The target is the protein component of ribonuclease P from Chthonomonas, part of the enzyme that trims the 5′ ends of precursor tRNAs. The site spans helices, strands and loops, mixing arginine and lysine with tyrosine and valine. An 89-residue minibinder meets it with two helices.

Target sequence: MLPRPLRLRARKDFQAVYREGRSLVNRDVVLYLRKRNGDDASNPSHPRIGFVVSKKVGKAVIRNRLRRRLREAVRLQVKRLKQEPYDLVFVARSSLLKRAWPDVLTAVSAVLQQAGILDEAGGENSSSGGEGAGG

Starting binder: SFEDMSPEEKEKEKKIRLQELKNPIQMSKNNLKDYKKRIPSLIARLKASSDGGERRRLTRQIKQAQESFKATQEVLAENQQSVLDVLAL

This is the structural model for those sequences.
């Protein structure tokens, strides 16, 4: 489970990500992300993370299970996230329901890697412009 | 839940849901437009390249971009259908 300060919960904050952010999409996951601006003291410098599962995926029990799996997969990556003020919204696509656990982990890791918001180690090939220092 | 809302609350919730879909839909459309420019550019760079490492890298980038393009088309269609579903509530 993510610590409470790392959770994105307010509907207005989700809307801000959709309005001002960018998205990365793979077969199983959509990641929306927005770097918070301002030096407002109420705007912490760590990431905040929200999770969405469409009602079309299934009944509430199925959606809650999928949300929990997605949240756990992201939680395992939290130590690798850059400590910058990003708001992240992960949206589970229906195909994620069919994935075995290792594939859920791969889908989450892949989209985070593509976003260029992971620290060190695996950062050798972000899209254009990403010539960060290796390991 | 939506079903437990008063008629006035339901109407407000529908408007919020439509607004929440507007930006993801536009973002998908913008991403598709960018891919339509980027993929041919990458293909042209591949055709002009004689360096094996560069060619391998460009091939991977093209494949990844094509896969992302297809996934983005699907997300757009899903969100557009969601708009229709909200309007039908």
């Amino acid at each position: 489970m993510l610590p409470r300060p790392l959770r994105l919960r307010a509907r207005k904050d989700f809307q801000a990500v959709y309005r001002e952010g960018r998205s990365l999409v793979n077969r199983d996951v959509v990641l929306y992300l927005r770097k918070r601006n301002g030096d407002d003291a109420s705007n912490p410098s760590h990431p905040r993370i929200g999770f969405v599962v469409s009602k079309k995926v299934g009944k509430a029990v199925i959606r809650n299970r999928l949300r929990r799996r997605l949240r756990e997969a992201v939680r395992l990556q939290v130590k690798r996230l850059k400590q910058e003020p990003y708001d992240l919204v992960f949206v589970a696509r229906s195909s994620l329901l069919k994935r075995a656990w290792p594939d859920v982990l791969t889908a989450v890791s892949a989209v985070l890697q593509q976003a260029g918001i992971l620290d060190e180690a695996g950062g050798e090939n972000s899209s254009s412009g990403g010539e960060g220092a290796g390991g | 839940s939506f079903e437990d809302m008063s008629p006035e609350e339901k109407e407000k919730e529908k408007k919020i849901r439509l607004q929440e879909l507007k930006n993801p839909i536009q973002m998908s459309k913008n991403n598709l437009k960018d891919y339509k420019k980027r993929i041919p550019s990458l293909i042209a760079r591949l055709k002009a390249s004689s360096d094996g490492g560069e060619r391998r890298r460009l091939t991977r980038q093209i494949k990844q971009a094509q896969e992302s393009f297809k996934a983005t088309q699907e997300v757009l269609a899903e969100n557009q259908q969601s708009v229709l579903d909200v309007l039908a509530l």

All structures and binding outcomes here come from computation, not measurement. Every substitution is in the binder, and each round is compared with the baseline, the best design so far.

Round 1 tries E20D+E78L, and the binder is predicted to fall far short of the baseline. Glu20 in helix 1 forms a salt bridge with target Arg11 and rests against Gln15, while Glu78 in helix 2 pairs with target Arg93. The variant has no reliable pose. Aspartate has less reach and leucine has no charge, so either could be responsible.

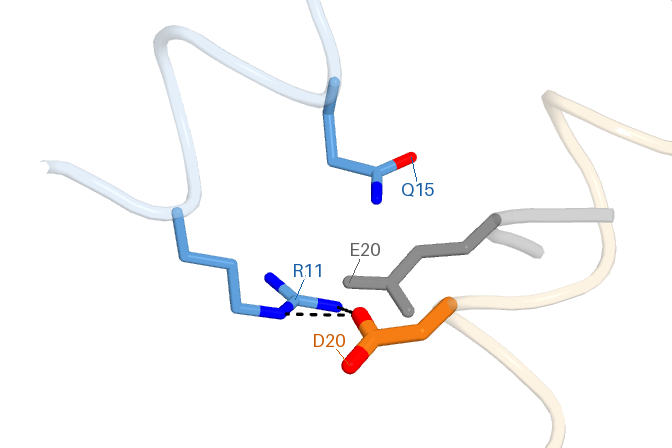
E20D near target Arg11 and Gln15, with the old side chain gray, the new one orange and target residues blue. Here and below, any dashes link polar atoms that lie close in one sampled model; a bond that most other predictions lack is treated as absent in the text.

In round 2, with N31L+S82Q, the modelled complex forms less readily. Asn31 in helix 1 hydrogen-bonds to target Ser23, whereas leucine only grazes Ser23 and Val25. Position 82 in helix 2 just brushes target Lys56 either way, so the lost hydrogen bond is the likelier cause.

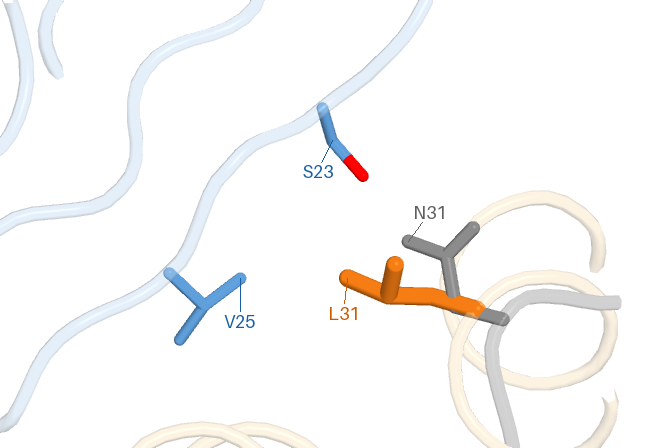
N31L beside target Ser23 and Val25.

Round 3 brings M27I+S82A, which on this prediction makes binding about the same. Met27 in helix 1 lies against target Tyr18, Gly21, Arg22 and Tyr32. The shorter, branched isoleucine keeps Tyr32 and meets Ser23, apparently an adequate exchange. Ala82, like serine, hardly reaches target Lys56.

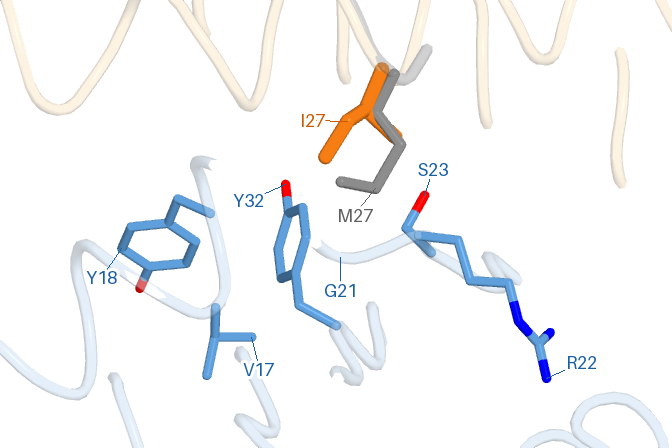
M27I among target Tyr18, Gly21, Arg22, Ser23 and Tyr32.

In round 4, the Q64Y variant is expected to bind about as favorably as the baseline. Gln64 in helix 2 only skims target Gln114, and tyrosine settles against it. The added contact seems to be worth little, and the starting design remains the baseline.

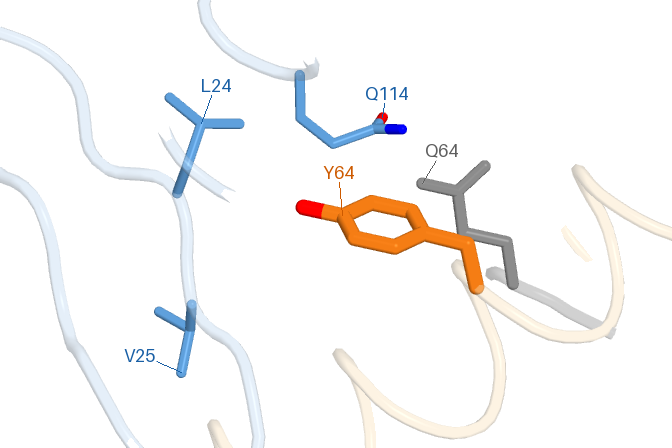
Q64Y with target Leu24, Val25 and Gln114.

Round 5 tests N31L alone, and this binder is predicted to underperform the baseline. Again a hydrogen bond to target Ser23 gives way to glancing contact with Ser23 and Val25. This substitution is therefore enough to do harm, probably because leucine can neither bond to the serine nor pack well enough to compensate.

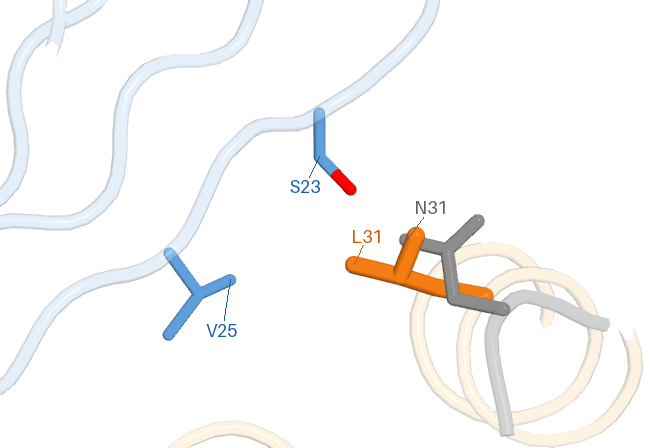
N31L on its own, near target Ser23 and Val25.

With Q64F+V75T in round 6, the computed complex forms far less readily. Phe64 lies against target Leu24 and Gln114. Val75 in helix 2 packs against target Val30 and Arg93, while threonine hydrogen-bonds to Arg93 instead. The pose moves, and binder Pro24 loses target Tyr32. Since a ring at 64 was tolerated earlier, the loss of nonpolar packing at 75 is the stronger suspect, though it is not isolated.

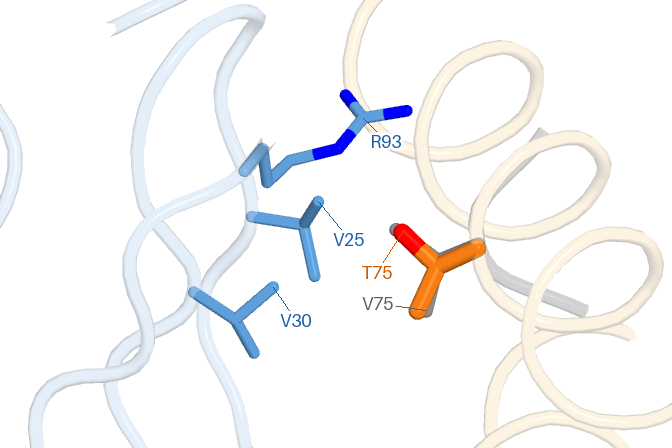
V75T near target Val25, Val30 and Arg93.

Round 7 is R17I+E78Q, predicted to make binding much weaker. Arg17 in helix 1 sits near the like charges of target Arg11 and Lys55, so removing it might seem helpful. However, glutamine at 78 cannot form a salt bridge with target Arg93. No dependable pose emerges, and the two effects cannot be separated.

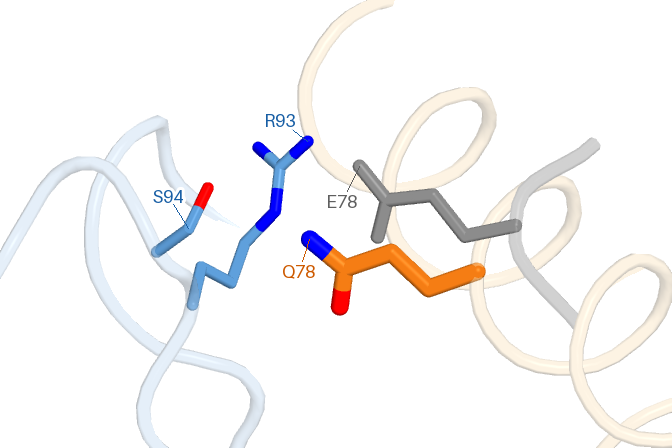
E78Q laid onto the baseline pose, near target Arg93 and Ser94.

In round 8, the A71F+N79Q variant is predicted to bind more favorably than the baseline. Both positions are in helix 2. Ala71 touches target Asn26, and phenylalanine extends across Arg27 too. Asn79 scarcely reaches target Tyr32, while the longer glutamine hydrogen-bonds to it. The pose also shifts. Either added reach could explain the gain, and both substitutions enter the new baseline.

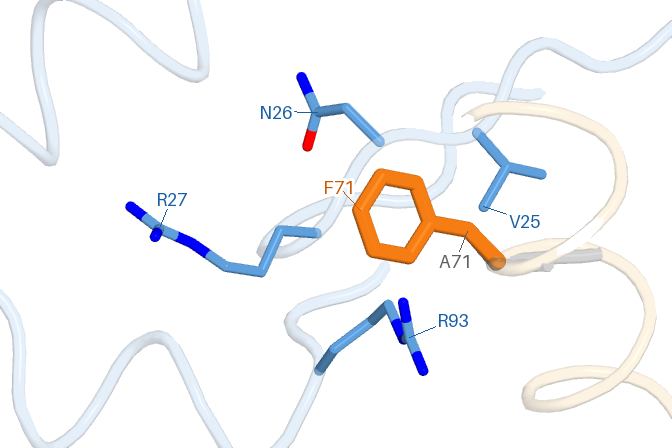
A71F with target Val25, Asn26, Arg27 and Arg93.

The binder bearing F71L+E78A, in round 9, is predicted to do worse than this baseline. Leu71 keeps target Asn26 and Arg27 and adds Val25, but Ala78 gives up the Arg93 salt bridge and has no lasting contact. Elsewhere, binder Asn23 gains a hydrogen bond to target Gln15, while binder Glu20 and Pro24 lose target Gln15 and Tyr32, respectively. The missing charge is a plausible cause, though the lost ring may contribute.

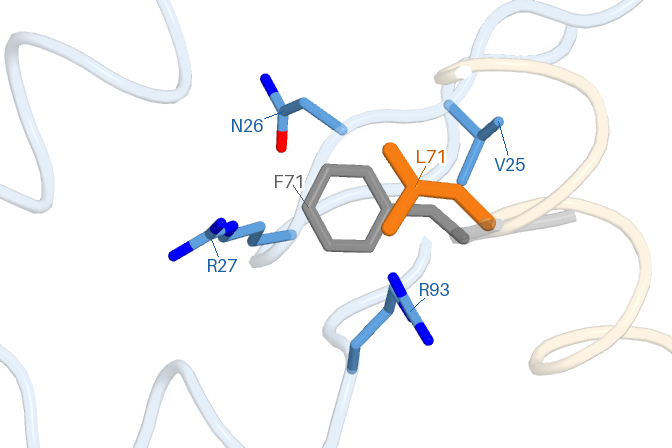
F71L with target Val25, Asn26, Arg27 and Arg93.

Round 10 introduces M27Q+F71Y, and the modelled complex forms about as readily. Met27 by now also touches target Ser23. Glutamine keeps the packing on target Arg22 and Tyr32 and hydrogen-bonds to Ser23 and the backbone of Val17, Tyr18, Gly21 and Ser23. Tyr71 retains the ring's contacts and adds target Val25. The new bonds may only repay the cost of taking polar groups out of water.

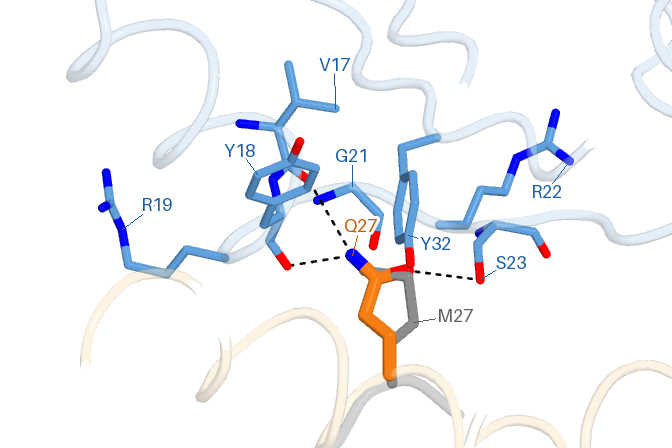
M27Q among target Val17, Tyr18, Gly21, Arg22, Ser23 and Tyr32.

In round 11, M27Y would make binding far weaker on this prediction. Methionine fits between target Tyr18, Tyr32 and the stretch from Gly21 to Ser23, but with tyrosine no convincing pose is found. Given that isoleucine and glutamine were accommodated, the rigid ring is probably too bulky.

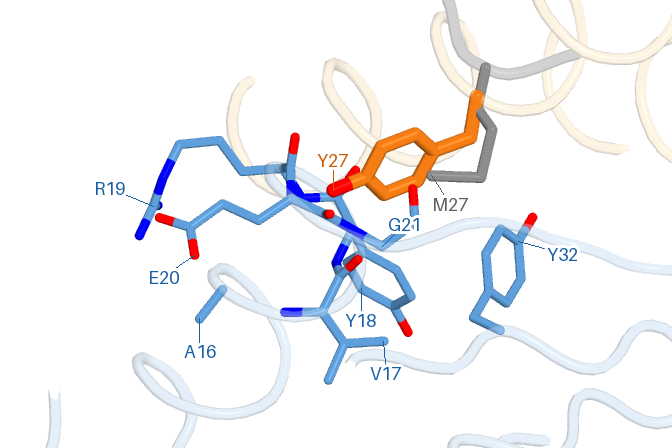
M27Y laid onto the baseline pose, near target Val17, Tyr18, Gly21 and Tyr32.

Round 12's E78I variant is expected to bind far less favorably. Isoleucine cannot pair with target Arg93, and the binder has no trustworthy pose. This time the substitution at 78 stands alone. Every variant lacking Glu78 has fared worse, even with the similarly shaped glutamine, which suggests that its negative charge matters.

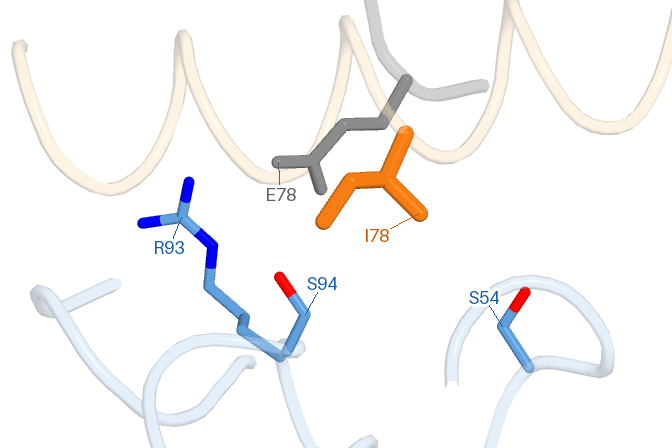
E78I laid onto the baseline pose, near target Ser54, Arg93 and Ser94.

In round 13, the binder carrying P24K is predicted to outperform the baseline. Lysine, like proline, packs against target Tyr18 and Tyr32. Binder Glu20 gains target Tyr18, binder Arg17 moves away from target Lys55, and binder Met27 loses target Gly21 and Ser23. Removing proline may relax helix 1, and lysine's long chain and positive charge can suit aromatic rings. P24K joins the baseline.

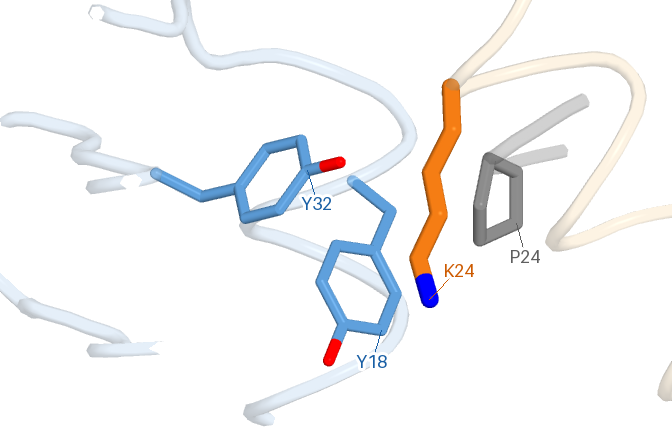
P24K beside target Tyr18 and Tyr32.

Upon Y35E in round 14, the computed complex forms much less readily. Neither residue at this helix 1 position holds a steady target contact, so direct contacts do not explain the result. The pose shifts, binder Gln64 loses target Gln114, and binder Asp85 loses its salt bridge with target Lys56. Tyr35 may support the binder's own fold.

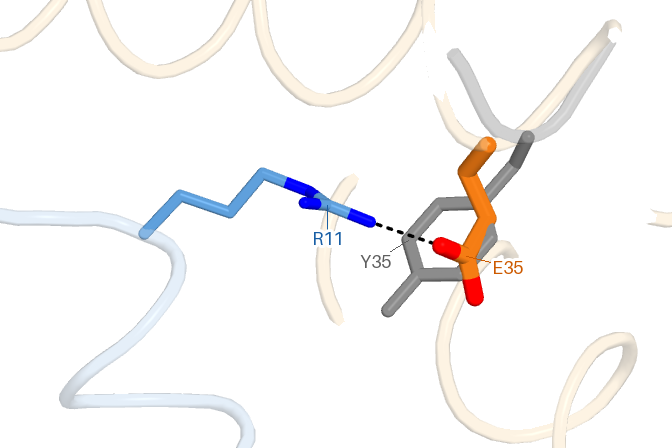
Y35E with the old binder laid onto the new pose, and target Arg11 drawn.

Round 15 makes I16L, with essentially no difference to predicted binding. Both side chains pack from helix 1 against target Arg11, as suits their similar size and nonpolar character. Binder Arg17 again approaches target Lys55, and binder Glu20 loses its salt bridge with target Arg11, so that bridge may be dispensable here.

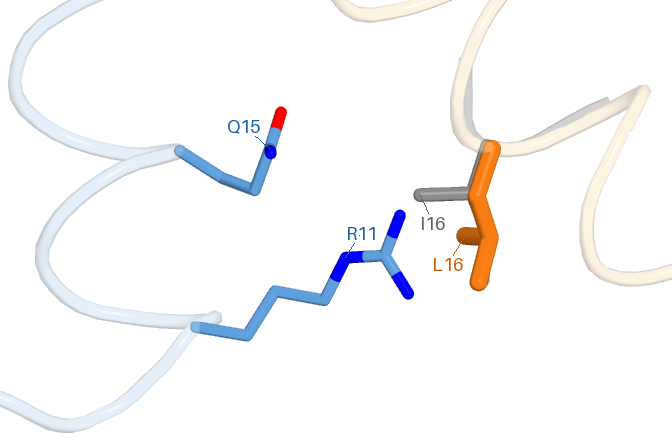
I16L near target Arg11 and Gln15.

In round 16, the N23F+Q66K variant is predicted to bind about as favorably as the baseline. Phe23 in helix 1 rests on target Tyr18 and Arg19 just as asparagine does, so the ring finds no new partner. Position 66 in helix 2 stays without steady contact. Binder Arg17 nears target Lys55, and binder Gln64 loses target Gln114, at no evident net cost.

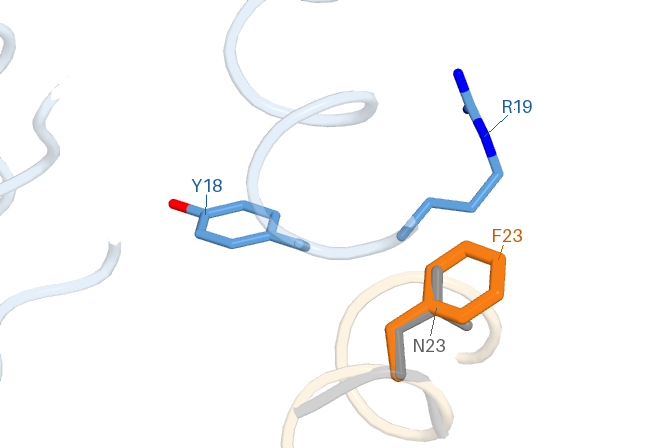
N23F beside target Tyr18 and Arg19.

The best design overall comes from round 13 and carries P24K+A71F+N79Q. It has a confidently modelled interface and is predicted to bind far better than the start.

Final binder: SFEDMSPEEKEKEKKIRLQELKNKIQMSKNNLKDYKKRIPSLIARLKASSDGGERRRLTRQIKQAQESFKFTQEVLAEQQQSVLDVLAL

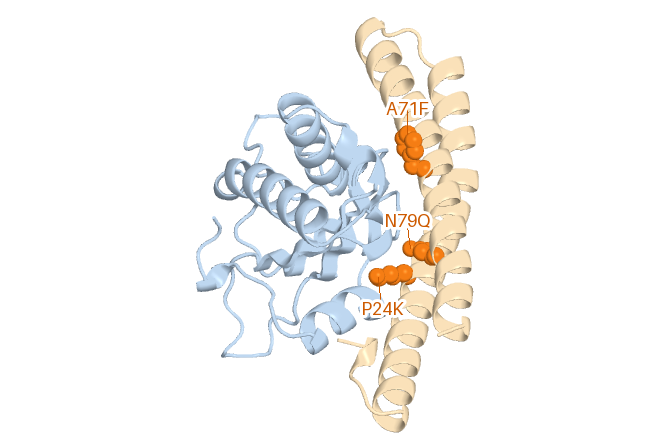
The final complex, with the target pale blue, the binder pale orange and side chains that differ from the start as orange spheres.

For this target, the predictions favor acidic side chains facing its basic ones. The best supported is binder Glu78, which joins Glu74 at target Arg93. Binder Glu13 and Glu20 also pair with target Arg11, and binder Asp85 with target Lys56, though none is tested alone.

Between these charges, the predictions favor lysine over proline at binder position 24 and a medium-sized side chain at 27, both against target Tyr18 and Tyr32. Position 31 suits a hydrogen-bonding partner for target Ser23, and 75 probably needs a nonpolar residue against target Val25, Val30 and Arg93. Binder Phe71 over target Asn26 and Arg27 and binder Gln79 bonded to target Tyr32 are favored as a pair. Positions 16, 23, 64, 66 and 82 appear more forgiving.

The changes to avoid, on these predictions, are an uncharged residue at 78, tyrosine at 27, leucine at 31, probably threonine at 75, and glutamate at 35, even though that position makes no steady contact with the target.